Reshaping a minibinder for an antibiotic biosynthesis monooxygenase

The target was an antibiotic biosynthesis monooxygenase, or possibly one domain of it. Its binding site lay between helices and strands, with oily patches among charged side chains.

Target sequence: MNKPTQTAKPYYRIDSFLVPVAARTEFLARVHETHAVLRQQDGFRQDFIVEQHLDEAKLTIVTVAEWDNEDVVANARKQVQVLHAKNNFDPQQFFARLGIKAEMGNYRPVAE

Starting binder, 63 residues in three helices: SNMTDEEILEEAKKLSKQFLEEDKITDSEFERRMRELIRQAKSPKVKKKVKSLFLRGMMQLVL

This is the structural model for those sequences.
């Protein structure tokens, strides 16, 4: 029996990326690697990784991660930091090299 | 309150340390407070520096 998710207010991380088409494969490889770590964390619910091609040169990728609450996200962030350190990976340099622009945010459900 | 650009940059550095090193503030608190500092910064140079700290913090969960 899974924990009752209907009584907890979920927490969302929603990120939008403007990605040059030439960078798509390399960018998504990193997103999938990170989301594999997220899926293993306590309090993770589900994720979505979606795309929209804007023109021949650029696409938008949107990632959604749903969590039981905001408190569990801090540990997930620490685990991603461990992954980055292990791989000698700097996301900011990666975005600059590939020409990726990001809009990142933390969201809560709309109040009824 | 009205902050000078110098004060804004120092507050952004403090928030970044509290978030990444000290684990003292939540992701949503970091986002909200950094976005406010970005909005308040007047010079393009300071605004760019604060945005860089903001991006660094927000990226810790992305890739």
């Amino acid at each position: 029996m899974n924990k009752p998710t209907q009584t907890a207010k979920p927490y969302y991380r929603i990120d939008s990326f403007l990605v040059p088409v030439a960078a798509r494969t390399e960018f998504l490889a990193r997103v999938h690697e990170t989301h594999a770590v997220l899926r293993q964390q306590d309090g993770f619910r589900q994720d979505f990784i979606v795309e929209q091609h804007l023109d021949e040169a650029k696409l938008t990728i949107v990632t959604v991660a749903e969590w039981d609450n905001e408190d569990v996200v801090a540990n997930a962030r620490k685990q991603v930091q461990v992954l980055h350190a292990k791989n000698n990976f700097d996301p900011q340099q990666f975005f600059a090299r590939l020409g990726i622009k990001a809009e990142m945010g933390n969201y809560r459900p709309v109040a009824e | 309150s009205n902050m000078t650009d110098e004060e804004i940059l120092e507050e952004a550095k403090k928030l970044s340390k509290q978030f990444l090193e000290e684990d003292k503030i939540t992701d949503s608190e970091f986002e909200r407070r950094m976005r406010e500092l970005i909005r308040q910064a007047k010079s393009p140079k300071v605004k760019k520096k604060v945005k860089s700290l903001f991006l660094r913090g927000m990226m810790q969960l992305v890739l």

All structures and binding outcomes here were computed, not measured. Each step made substitutions in the best binder so far, called the baseline, and was judged against it.

Step 1 changed Asp23 to Glu, Asp27 to Glu, Lys51 to Glu and Val62 to Ile. The variant ranked below the baseline for predicted binding. Both original aspartates had formed salt bridges with target Arg77, and neither glutamate did. In the third helix, Ile62 traded target Met104 for Asp15, while position 51 stayed off the interface.

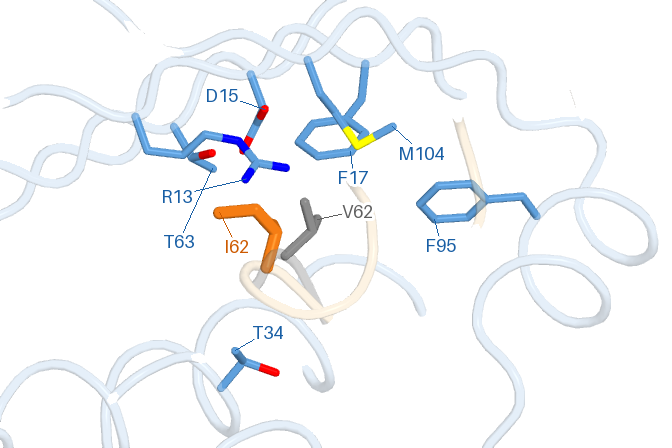
Val62 to Ile near target Asp15, Phe17 and Met104, with the old side chain gray, the new one orange and target residues blue. The close-ups each come from a single predicted structure, whose polar contacts are dashed; the text counts only contacts that most of the models share.

Step 2 changed Phe19 to Tyr, Arg56 to Tyr and Val62 to Met. Binding was expected to be on par with the baseline, which stayed. The tyrosines kept their predecessors' partners, target Arg77 and Gln92. Met62 left the oily Phe17 and Met104 of the target for its polar Arg13, Asp15 and His35.

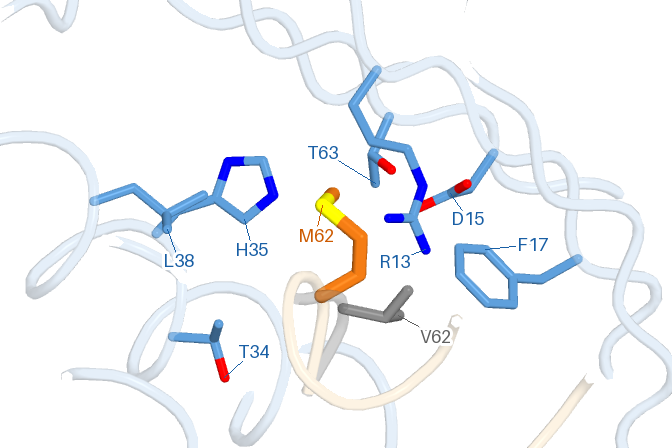
Val62 to Met, with target Arg13, Asp15, Phe17 and His35.

With Asp23 to Arg, Ser52 to Asn and Arg56 to Val in step 3, modelled binding appeared diminished. Reversing the charge at loop position 23 removed salt bridges to target Arg77 and Lys78, and Asn52 lost serine's hydrogen bonds to target Gln92. Either loss could have contributed.

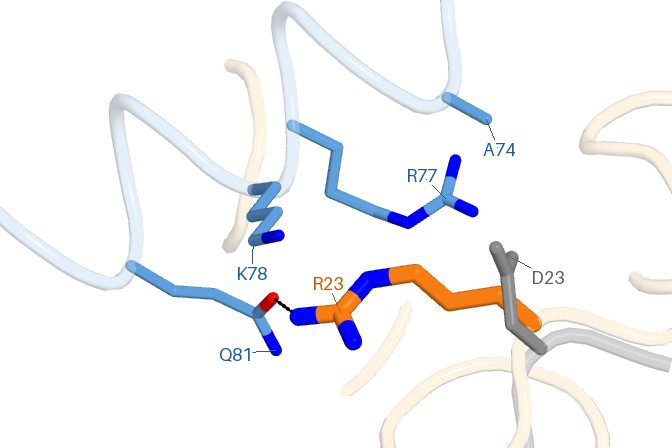
Asp23 to Arg beside target Arg77, Lys78 and Gln81.

Step 4 changed Phe19 to Leu, Leu55 to Tyr and Leu63 to Val. Predicted engagement intensified, and this became the baseline. The smaller terminal Val63 stayed among target Phe27, Phe89 and Phe95, giving up Val31 and Phe94 but reaching Pro91. Leu19 added a backbone hydrogen bond to target Arg77, and Tyr55 kept only target Met104. No single substitution could be credited.

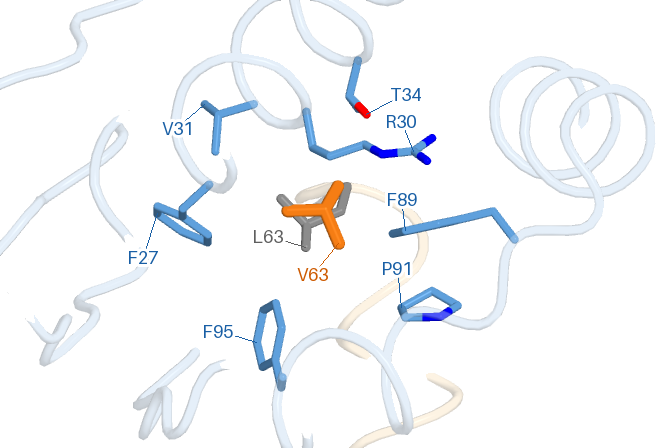
Leu63 to Val among target Phe27, Phe89, Pro91 and Phe95.

Step 5 changed Leu20 to Ile, Asp27 to Ser, Tyr55 to Gln and Arg56 to Lys. It ranked about level for predicted binding and was not kept. Salt bridges to target Arg77 and Asp90 disappeared, but Ser27 retained backbone hydrogen bonds to target Glu70 and Asn106 and added a side-chain bond to Asn106, perhaps compensating.

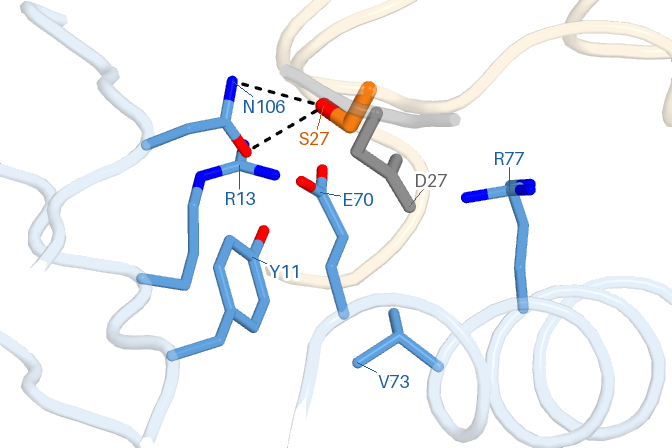
Asp27 to Ser near target Glu70, Arg77 and Asn106.

Step 6, Leu20 to Ser, Tyr55 to Val and Met58 to Asp, was expected to bind far more weakly. No reliable bound arrangement emerged, so new contacts could not be read. Met58 had rested against target Met104 and Gly105, where burying a charge would plausibly be costly.

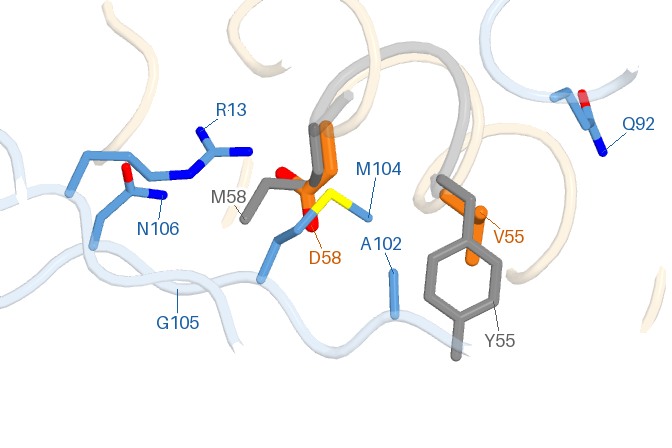
Met58 to Asp and Tyr55 to Val, with target Arg13, Met104 and Gly105.

With Asp23 to Tyr, Asp27 to Phe and Ser28 to Lys in step 7, computed binding appeared greatly diminished. The aromatic rings made contact but could not replace the salt bridges to target Lys78 and Arg77. Lys28 also lost serine's side-chain hydrogen bond to target Glu70 and brought a positive charge near target Arg108, a likely repulsion.

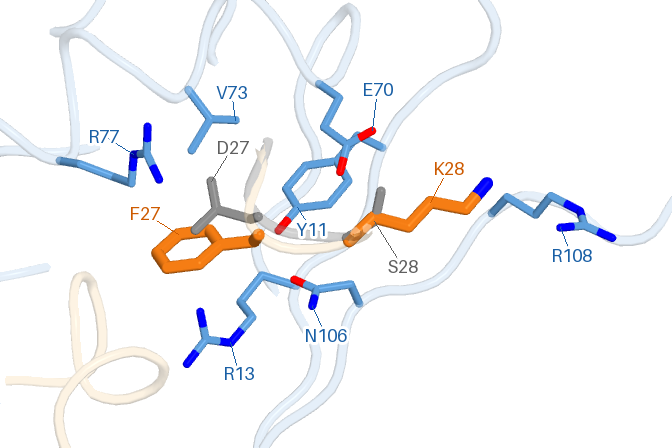
Asp27 to Phe and Ser28 to Lys near target Glu70, Arg77 and Arg108.

Step 8 changed only Asp27 to Pro. Predicted engagement was essentially unchanged, and the baseline stayed. At the start of the second helix, where proline is often tolerated, the ring nestled against target Glu70 and Val73 and the backbone still bonded to target Asn106. The salt bridge from position 27 to target Arg77 thus seemed replaceable.

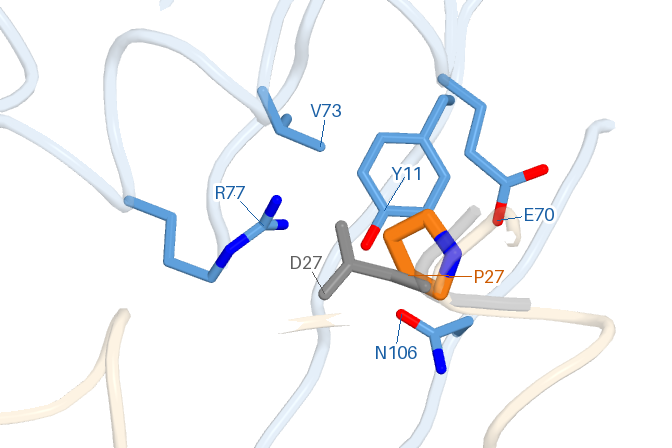
Asp27 to Pro beside target Glu70, Val73 and Asn106.

Step 9 changed Thr26 to Asp, Asp27 to Gln and Arg56 to Lys. It ranked far below the baseline for predicted binding, and the model could not place it with confidence. Lys56 and a neutral residue 27 had been tolerated earlier, so suspicion fell on Asp26, which put an acid where threonine had touched the acidic target Glu70.

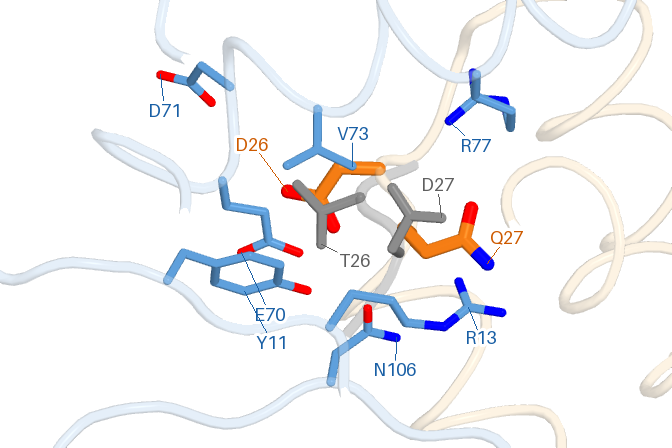
Asp27 to Gln and Thr26 to Asp near target Glu70, Asp71 and Arg77.

Step 10 combined Asp23 to Glu, Ser28 to Glu, Glu29 to Asp and Arg35 to Tyr, and was expected to bind more weakly. Glu28 gained a salt bridge with target Arg108 but approached the like charge of target Glu70, serine's former partner. Tyr35 lost arginine's hydrogen bond to the backbone of target Met104.

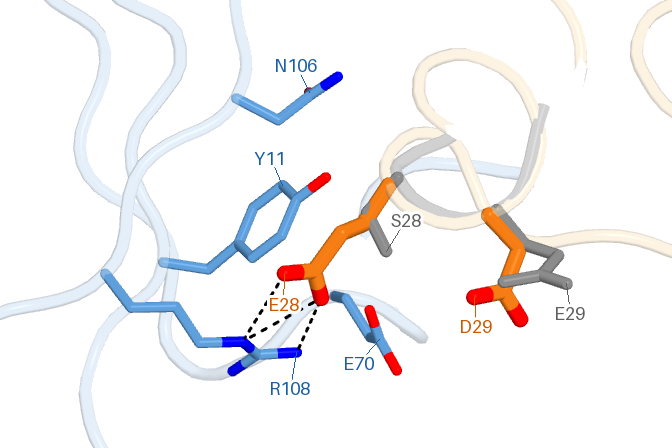
Ser28 to Glu and Glu29 to Asp, with target Tyr11, Glu70 and Arg108.

With Val62 to Ser alone in step 11, modelled binding appeared enhanced, making this the baseline. Valine had simply leaned on target Asp15 and Phe17. Serine still touched Phe17, but also hydrogen-bonded to target Arg13 and Asp15. Its small hydroxyl probably satisfied charged groups that a hydrocarbon could only cover.

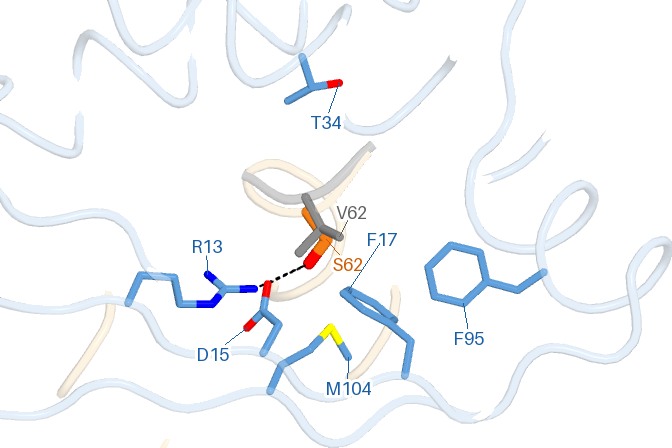
Val62 to Ser beside target Arg13, Asp15 and Phe17.

Step 12 changed Leu19 to Met, Met58 to Leu and Leu61 to Gln. Predicted engagement waned sharply. Leu61 had lain against target Val73, Ala76 and Arg77, and the polar glutamine left all three for target Arg13. Leu58 lost target Gly105, while Met19 kept the old contacts, so the damage probably arose in the third helix.

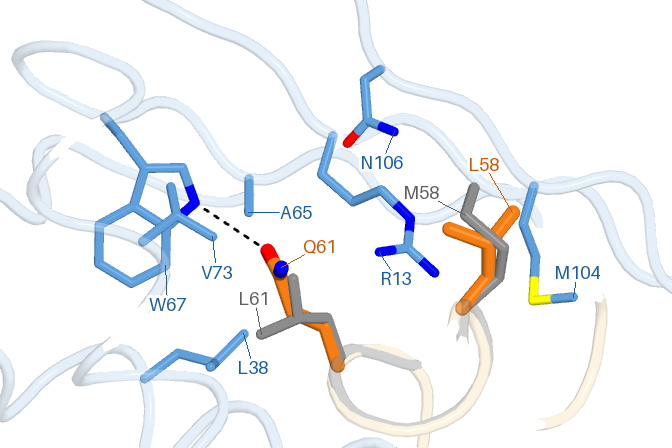
Leu61 to Gln and Met58 to Leu near target Arg13, Val73 and Met104.

Step 13 changed Leu19 to Tyr, Tyr55 to Lys and Ser62 to Met, and ranked lower for predicted binding. Met62 found oily neighbours in target Phe95 and Met104 but gave up both of serine's hydrogen bonds, consistent with their apparent value. Lys55 only grazed the target, and Tyr19 lost the backbone bond to target Arg77.

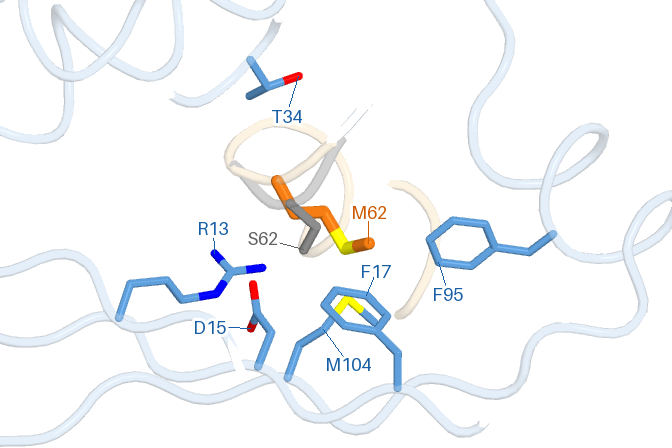
Ser62 to Met among target Arg13, Asp15, Phe95 and Met104.

Step 14, Ser52 to Asn, Tyr55 to Gln and Met58 to Arg, was expected to bind much more weakly. Asn52 and Gln55 scarcely reached target Gln92 and Met104, respectively. Arg58 hydrogen-bonded to the backbone of target Met104 but lost Gly105. Since Gln55 had been tolerated before, positions 52 and 58 were likelier causes.

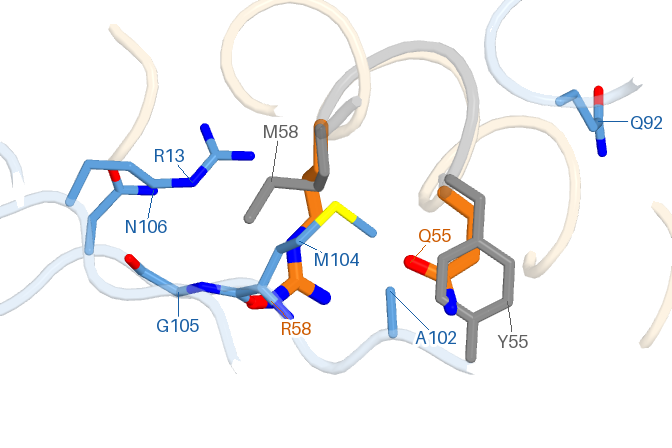
Met58 to Arg and Tyr55 to Gln, with target Arg13, Met104 and Gly105.

With Asp27 to Glu, Tyr55 to Ile, Met59 to Ala and Gln60 to Val in step 15, computed binding appeared enhanced, and all four were carried forward. The longer Glu27 bridged both Arg13 and Arg77 of the target. Ile55 added target Gln92 and Phe95, Val60 added target Val80 and Gln81, and Ala59 kept most of methionine's partners. Glu27 had also featured in the unsuccessful first step, so its value may have depended on its companions.

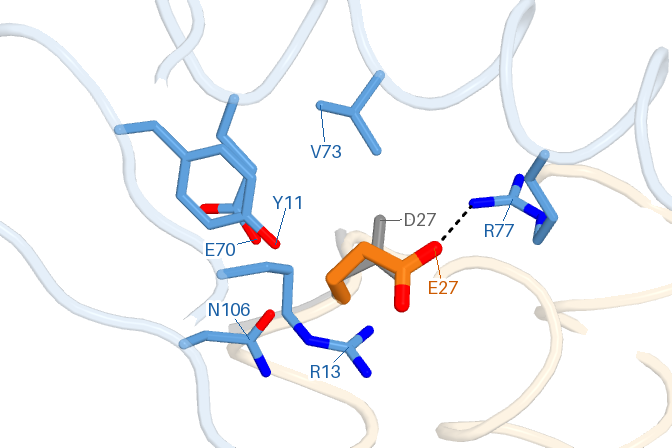
Asp27 to Glu near target Arg13, Val73 and Arg77.

Step 16 changed Thr26 to Asn, Glu31 to Thr and Ile55 to Tyr. Predicted engagement waned. Tyr55 again touched only target Met104, surrendering Gln92 and Phe95. The shorter Thr31 bonded to the side chain of target Asn106 but no longer to its backbone, while Asn26 still met target Glu70.

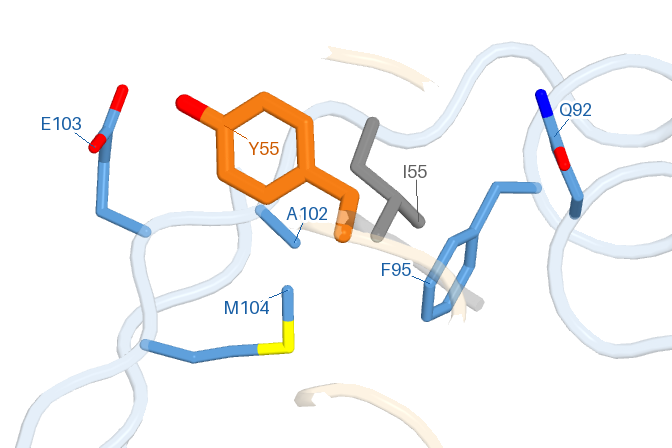
Ile55 to Tyr beside target Gln92, Phe95 and Met104.

Step 17 changed Leu19 to Met, Glu27 to Ile, Arg35 to His and Ala59 to Val, and ranked far lower for predicted binding. Ile27 lost both salt bridges and the backbone bond to target Asn106, and His35 fell short of target Met104. Met19 and Val59 kept their partners, which pointed to a weakened polar network along the second helix.

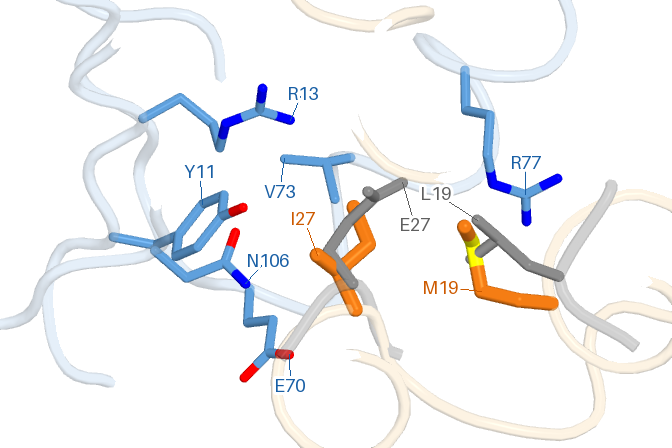
Glu27 to Ile and Leu19 to Met, with target Arg13, Arg77 and Asn106.

Step 18, Leu19 to Ile, Asp23 to Tyr, Met58 to Leu and Leu61 to Trp, was expected to bind far more weakly. It yielded no trustworthy complex, leaving the cause open. Tryptophan may have been too bulky for leucine's place beside target Val73 and Ala76, and Tyr23 could not supply aspartate's salt bridges.

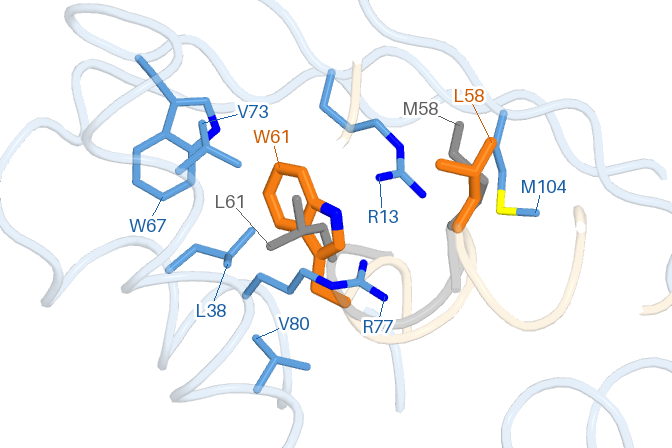
Leu61 to Trp and Met58 to Leu near target Arg13, Val73 and Met104.

The best design was that of step 15, carrying Leu19, Glu27, Ile55, Ala59, Val60, Ser62 and Val63 as its changes from the start. It ranked far above the starting binder for predicted binding, with a confidently modelled interface.

Final sequence: SNMTDEEILEEAKKLSKQLLEEDKITESEFERRMRELIRQAKSPKVKKKVKSLFIRGMAVLSV

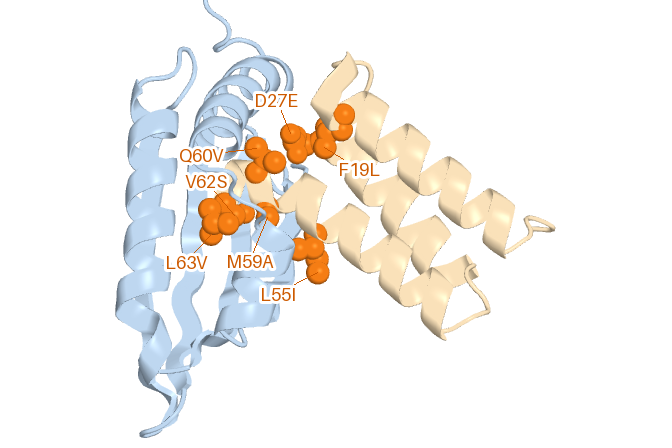
The final complex, with the target pale blue, the binder pale orange and side chains that differ from the start as orange spheres.

The predictions favored a third helix and terminus carrying small to medium nonpolar side chains: Ile55 and Ala59 against target Phe95 and Met104, Met58 over target Met104 and Gly105, Val60 and Leu61 along the target helix spanning Val73 to Gln81, and Val63 among the target's phenylalanines. Within this oily stretch they favored a small hydroxyl at 62, bonding to target Arg13 and Asp15, the only gain traced to a single substitution.

Elsewhere they favored matched polar groups: Asp23 facing target Arg77 and Lys78, Glu27 between target Arg13 and Arg77, Ser28 at target Glu70, and Glu31 and Arg35 reaching the target backbone at Asn106 and Met104. Position 27 also tolerated proline or serine. They disfavored variants with an acid at 26, either charge at 28, large hydrophobic groups at 27, or replacements for Asp23, Arg35, Met58 or Leu61, although each of those substitutions was tested only alongside others.